User: The target is an SMI1/KNR4 family protein.

Target sequence: MAEEPIDLIRLEGEGNTVVLRIDGKEERKGPDEADVLVGEFVVETPFVRGTLKTWVGPEGLGEWQQALDALDAGQDIAWREGTRDPWFFVELDEDDDRCQVTIKDSSDSLTTVTVTVPLADAWFDDAYRRLDEVWETWPLDED

Starting minibinder: NPEAGLSKKERAQLRHLRRLEAEARDMVQWLADHGKSATWWPKDYDVYFYYAGEYLDINQFYKAVRKAKKAAAQ

Every structure and outcome here comes from computational prediction, with nothing measured in an assay.

The first trial is R66Y. On the binder's second helix, R66 rests against target W135 and forms a salt bridge with E142. Does R66Y reduce the predicted affinity?

Advisor: Yes, predicted affinity falls sharply, and the binder has no reliable placement on the target. Tyrosine could plausibly lie against tryptophan, but it lacks the positive charge that pairs with E142.

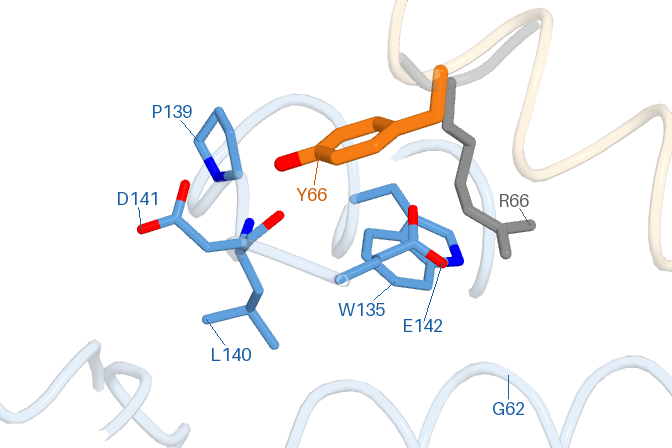
R66Y overlaid on the earlier pose, with the old side chain gray, the new one orange and target residues, including W135 and E142, blue. Only one of the repeated predictions is pictured each time, with dashes for its possible hydrogen bonds; a bond that most other predictions lack is treated as absent in the text.

User: On the binder's first helix, H16 contacts target D69, D72 and A73, hydrogen bonding to D72. Is predicted binding diminished in the H16Y variant?

Advisor: Yes, predicted binding is diminished. Tyrosine touches the same residues but loses the hydrogen bond, which probably accounts for the cost in this design.

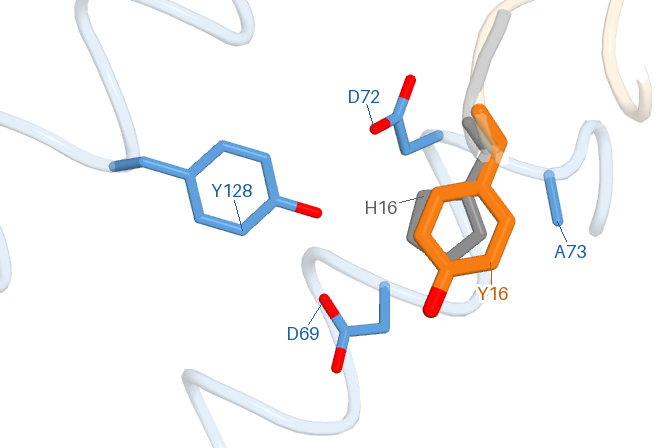
H16Y beside target D69, D72, A73 and Y128.

User: Binder R15 packs and pairs with target D121, while binder R66 meets W135 and E142. Does R15H+R66L weaken or strengthen the modelled association?

Advisor: It greatly weakens the modelled association, leaving no dependable pose. Both mutations take a positive charge away from an acidic partner, though their effects cannot be separated.

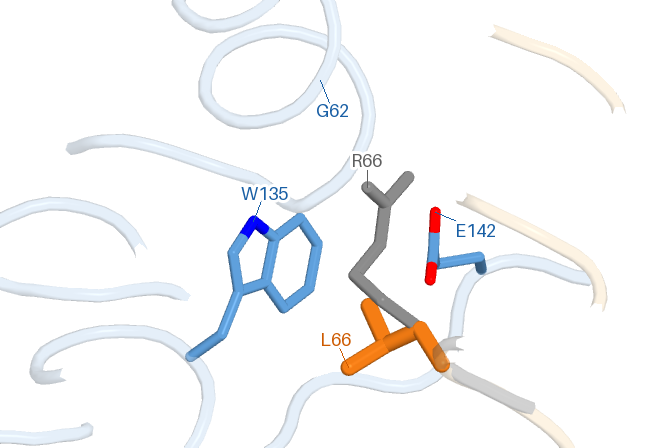
R66L overlaid on the earlier pose, near target W135 and E142.

User: Binder R19, on the first helix, lies against target D72 and Y128, forms salt bridges with D72, D121 and D125, and hydrogen bonds to the D121 backbone. Is R19T predicted to make a better binder?

Advisor: No, it is predicted to make a far worse one, with no convincing complex. Threonine is short and neutral, so it presumably can neither reach nor compensate this cluster of aspartates.

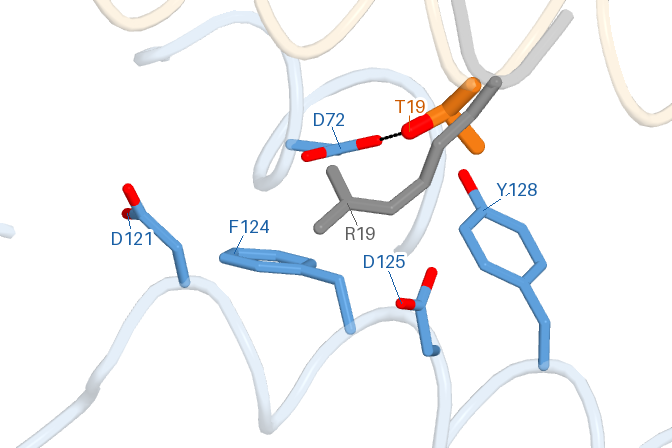
R19T among target D72, D121, D125 and Y128.

User: On the binder's first helix, A12 grazes target D72, A73 and G74, while R19 engages the aspartate cluster. Does A12S+R19M reduce the predicted affinity?

Advisor: Yes, predicted affinity drops steeply, and the binding geometry is uncertain. Methionine is long but cannot form arginine's salt bridges. That is a likely cause, although the serine may contribute.

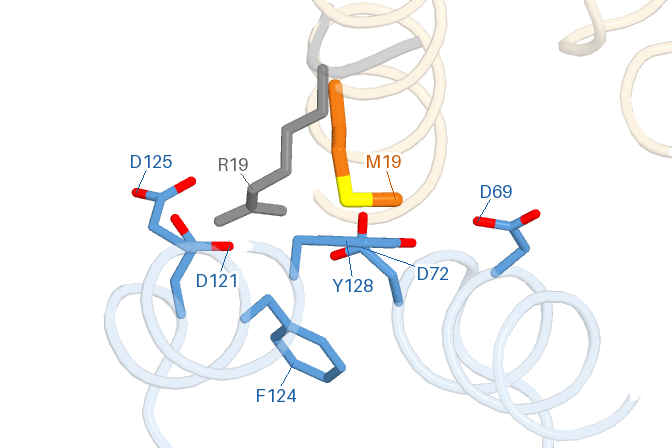
R19M overlaid on the earlier pose, near target D72, D121 and D125.

User: Binder H16 hydrogen bonds to target D72, and binder E23, further along the helix, brushes target Y128. Is predicted binding diminished with H16D+E23Q?

Advisor: Yes, predicted binding is greatly diminished, with no trustworthy pose. An aspartate facing target D69 and D72 would probably be repelled, but this trial does not isolate it from E23Q.

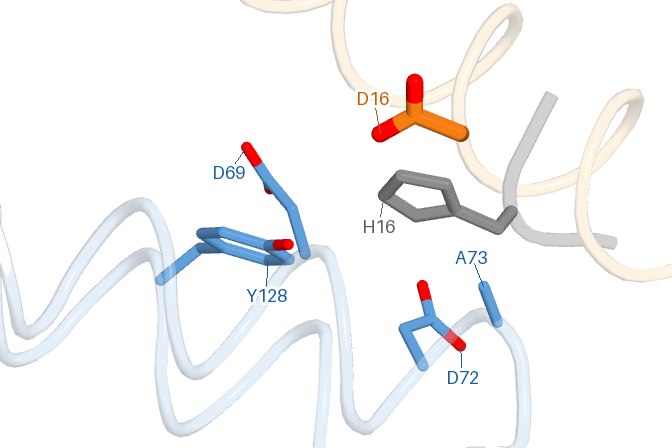
H16D beside target D69, D72 and A73.

User: Binder R15 pairs with target D121, and N59, on the binder's second helix, leans on target Q66. Does R15K+N59L weaken or strengthen the modelled association?

Advisor: It does neither in the prediction, so the starting design remains the baseline. K15 keeps the packing and salt bridge with D121, and L59 contacts target Q65 and Q66. Binder A12 settles against target A73, while binder R19 loses its salt bridge to D121. These gains and losses may cancel.

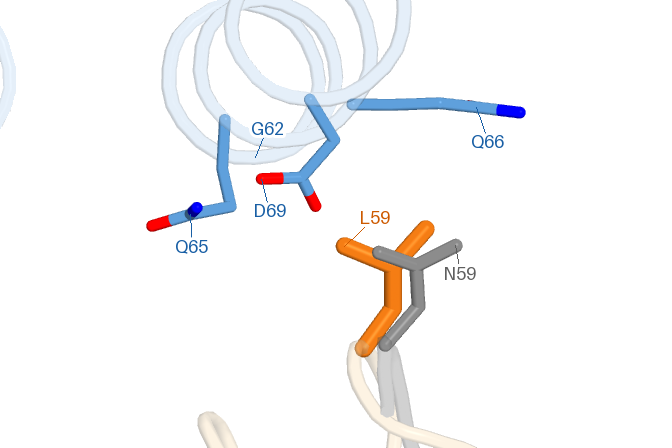
N59L near target Q65, Q66 and D69.

User: N59D changes only the binder residue resting on target Q66. Is it predicted to make a better binder?

Advisor: No, predicted binding is about the same. D59 still touches Q66, and its charge sits near target D69 without an evident penalty, suggesting a tolerant position.

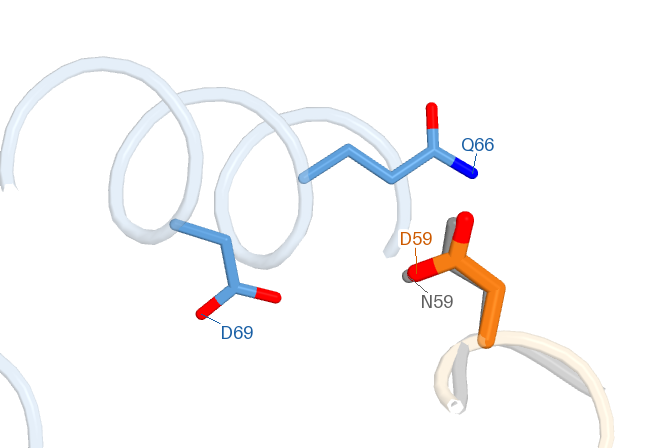
N59D beside target Q66 and D69.

User: N59Q lengthens the binder's amide side chain beside target Q66. Does it reduce the predicted affinity?

Advisor: No, it leaves predicted affinity essentially as is. Glutamine keeps the Q66 contact and adds a hydrogen bond to target D69. That bond may do little more than replace bonds to water.

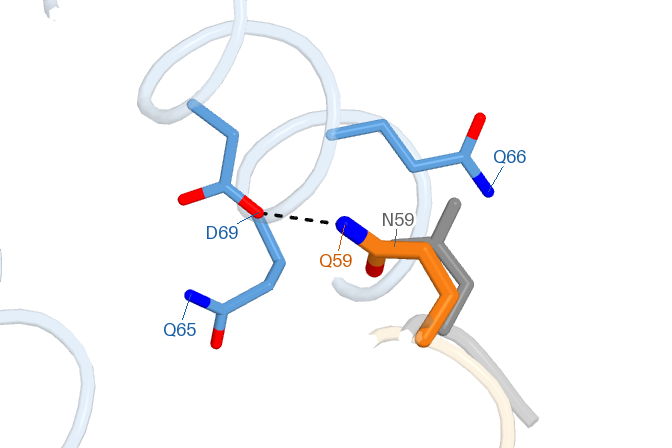
N59Q near target Q65, Q66 and D69.

User: On the binder's first helix, Q13 skims target A73, and L20 has only marginal contact with target D69. Is predicted binding diminished with Q13K+L20A?

Advisor: No; predicted binding is enhanced, and this variant becomes the baseline. K13 still only skims A73, A20 has no consistent target contact, and binder K70 loses its packing against target P139. These contacts do not explain the gain. Extra positive charge near an acidic surface may help, but neither mutation can be credited alone.

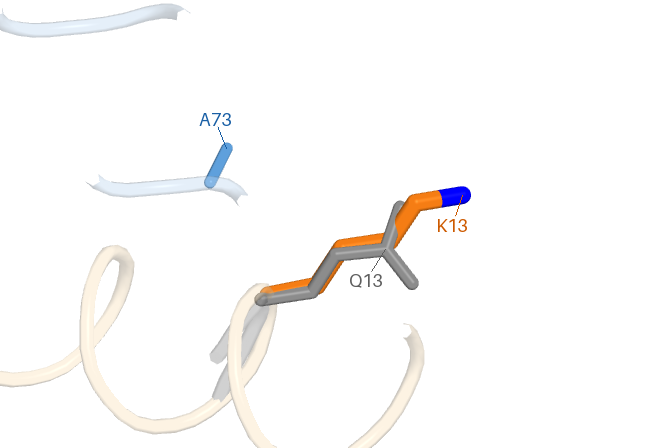
Q13K beside target A73.

User: On the binder's second helix, Y62 lies against target Q65, and R66 meets target W135 and E142. Does Y62Q+R66M weaken or strengthen the modelled association?

Advisor: It severely weakens the modelled association, and no reliable pose emerges. Losing the E142 salt bridge fits the earlier R66 replacements, although removing the ring at 62 may also matter.

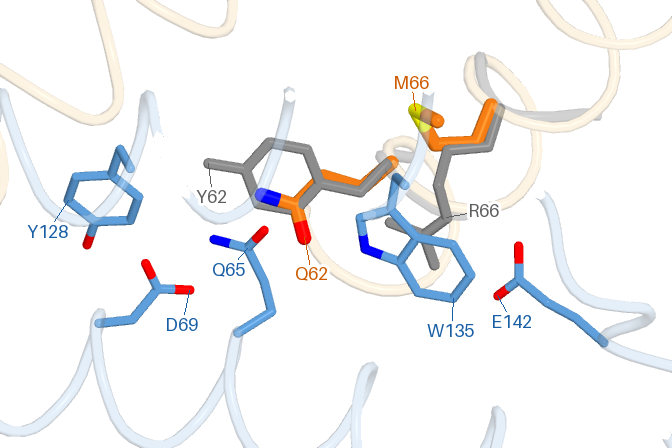
Y62Q+R66M overlaid on the earlier pose, near target Q65, W135 and E142.

User: Y62F removes just the hydroxyl from the binder's ring against target Q65. Is it predicted to make a better binder?

Advisor: No, a worse one is predicted. Phenylalanine still rests on Q65, so the contacts offer no clear explanation. A polar tip may suit this polar patch better than a bare ring.

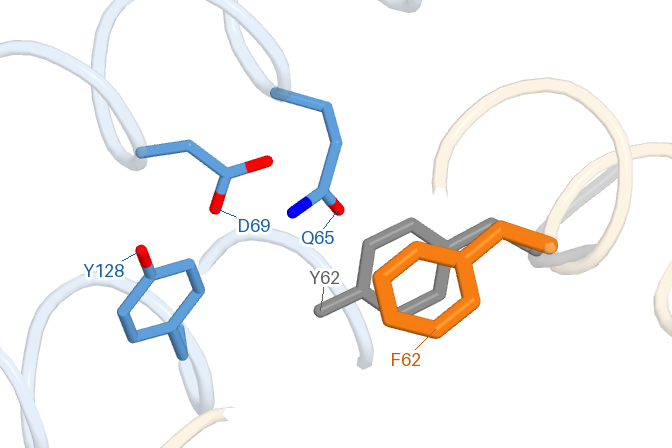
Y62F near target Q65, D69 and Y128.

User: Binder R15 pairs with target D121, and binder R19 with D72, D121 and D125. Does R15K+R19K reduce the predicted affinity?

Advisor: Yes, predicted affinity is much lower, with no credible complex despite both charges being kept. R15K is tolerated alongside N59L in the earlier trial, so suspicion falls on R19K.

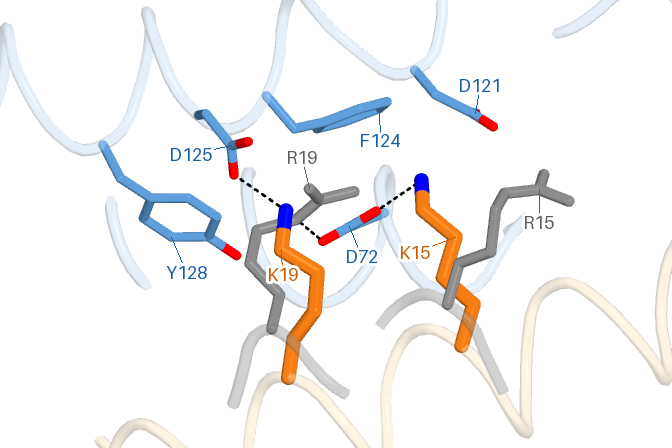
R15K+R19K among target D72, D121, D125 and Y128.

User: With R19K alone, at the binder position facing those aspartates and target Y128, is predicted binding diminished?

Advisor: Yes, predicted binding is greatly diminished, and the pose is again unresolved. Positive charge alone appears insufficient. Arginine's broad, flat guanidinium group can bond in several directions while lying against a ring, which lysine's compact amino group probably cannot reproduce.

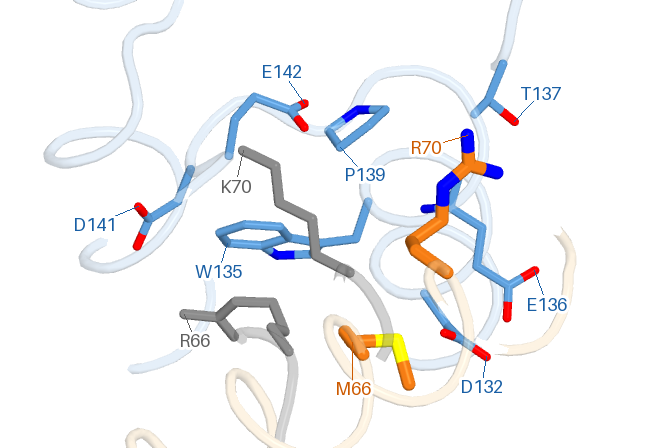
R19K among target D72, D121, D125 and Y128.

User: Binder A12 now sits against target A73, and binder N59 against target Q66. Does A12R+N59D weaken or strengthen the modelled association?

Advisor: Taken in order, R66M+K70R comes before both this trial and R19K alone. On the binder's second helix, R66 meets target W135 and E142, while K70 grazes target L140 and D141. Predicted binding is far weaker with R66M+K70R, and no reliable pose remains, so arginine at 70 apparently cannot stand in for arginine at 66.

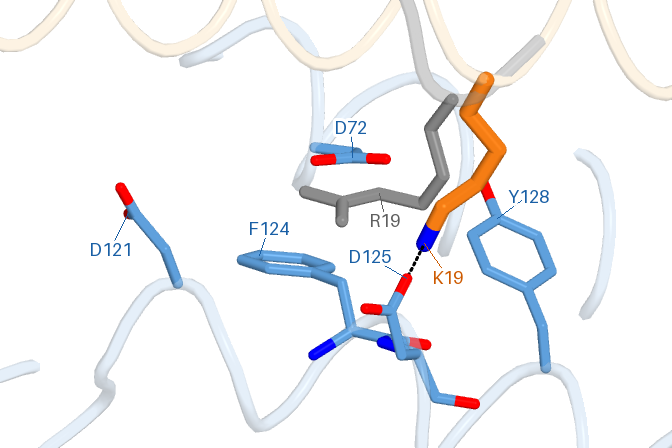
R19K beside target D72, D121, F124, D125 and Y128.

User: And is A12R+N59D, beside target A73 and Q66, predicted to make a better binder?

Advisor: No, a far worse one is predicted, without a dependable pose. N59D alone is neutral in the starting design, which points to A12R. A bulky arginine may not fit where alanine sits close to the target.

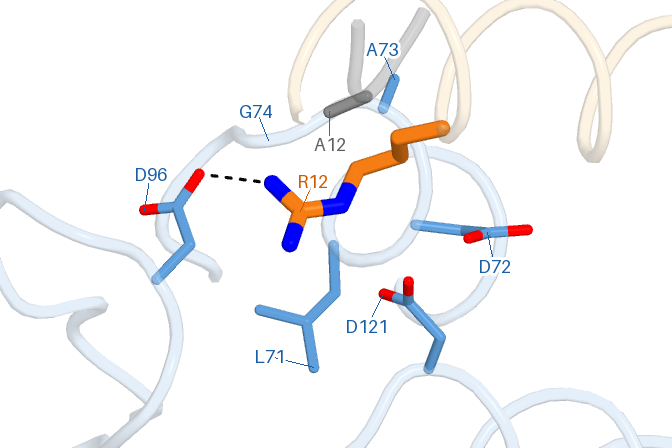
A12R near target D72, A73 and G74.

User: Y62R replaces the binder's ring against target Q65. Does it reduce the predicted affinity?

Advisor: No, it raises predicted affinity greatly, and Y62R joins Q13K+L20A in the baseline. R62 keeps the Q65 contact and adds a salt bridge with target D69. Its long chain seems to preserve the packing while delivering a complementary charge.

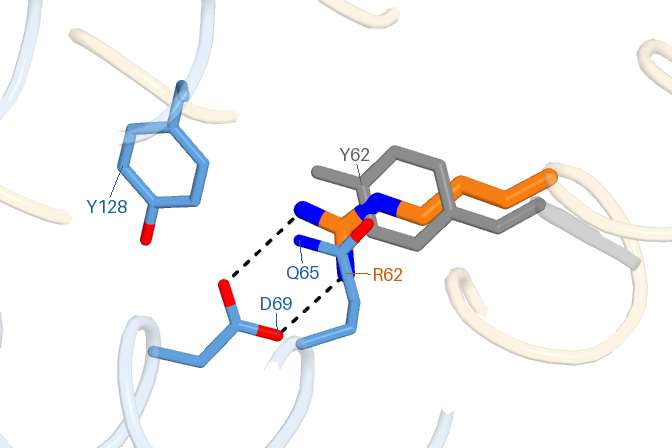
Y62R near target Q65, D69 and Y128.

User: Binder H16 still contacts target D69, D72 and A73 and hydrogen bonds to D72. Is predicted binding diminished by H16Y on this baseline?

Advisor: No, predicted binding is about the same, and H16 stays. Tyrosine again keeps the packing and loses the hydrogen bond, while binder R15 gains packing against target D121. The bond's value seems to depend on context, and R62 may now make it dispensable.

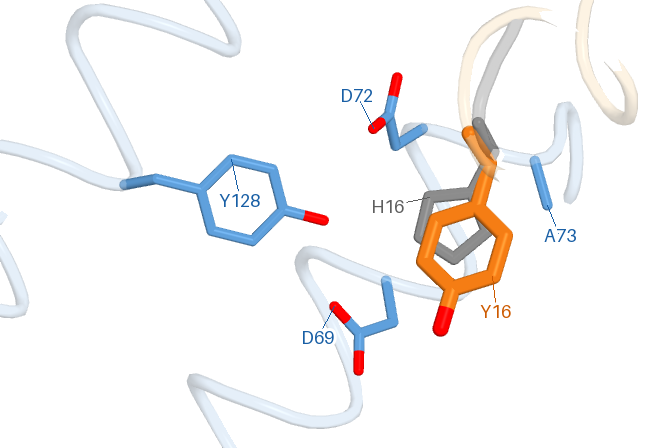
H16Y beside target D69, D72 and A73.

User: Binder R62 meets target Q65 and D69, and binder K70 again rests on target P139. Does R62E+K70R weaken or strengthen the modelled association?

Advisor: It weakens the modelled association. E62 hydrogen bonds to Q65 but brings a negative charge near D69. R70 keeps the P139 contact and pairs with target E142, and binder R66 gains a hydrogen bond to Q65. Trading attraction for repulsion at D69 probably outweighs those additions.

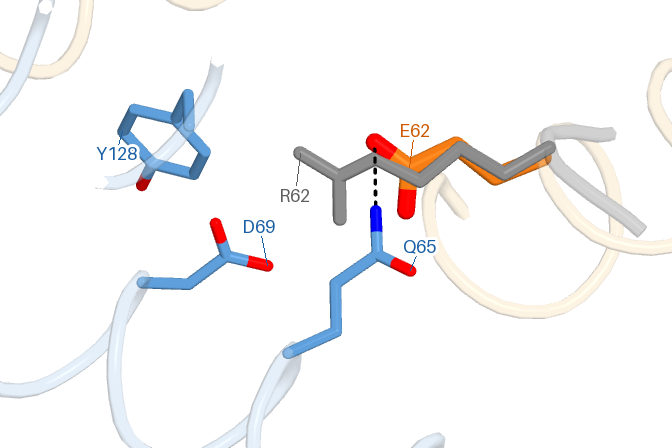
R62E near target Q65, D69 and Y128.

User: Which design is best overall, and what does this target want?

Advisor: The best carries Q13K+L20A+Y62R. It is predicted to bind far better than the starting design, with a confidently modelled interface.

Final sequence: NPEAGLSKKERAKLRHLRRAEAEARDMVQWLADHGKSATWWPKDYDVYFYYAGEYLDINQFRKAVRKAKKAAAQ

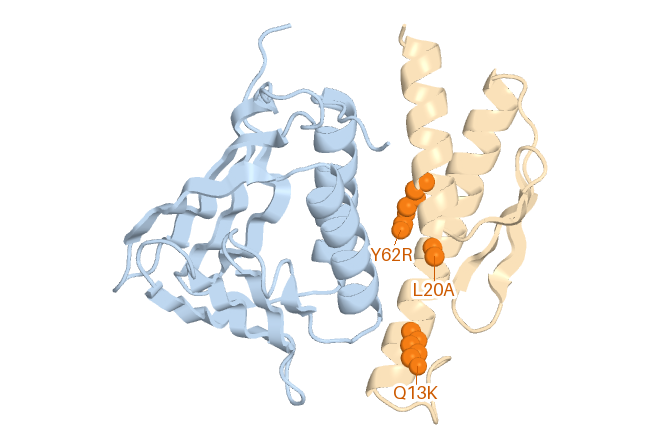
The final complex, with the target pale blue, the binder pale orange and the side chains of Q13K+L20A+Y62R as orange spheres.

The predictions favor well-placed arginines against this acidic surface. Binder R19 spans target D72, D121 and D125 beside Y128, and even lysine falls short there. Binder R66 joins target W135 and E142, and binder R62 joins target Q65 and D69, each combining packing with a salt bridge.

Around these, the predictions appear to favor a small residue at binder position 12, a positive one at 15 and histidine at 16, although tyrosine is tolerated there once R62 is present. K13 and A20 are supported only as a pair, and position 59 accepts varied side chains. The predictions argue against replacing R19 or R66 and, less certainly because the mutations come in pairs, against bulk at 12 or negative charge at 16 or 62.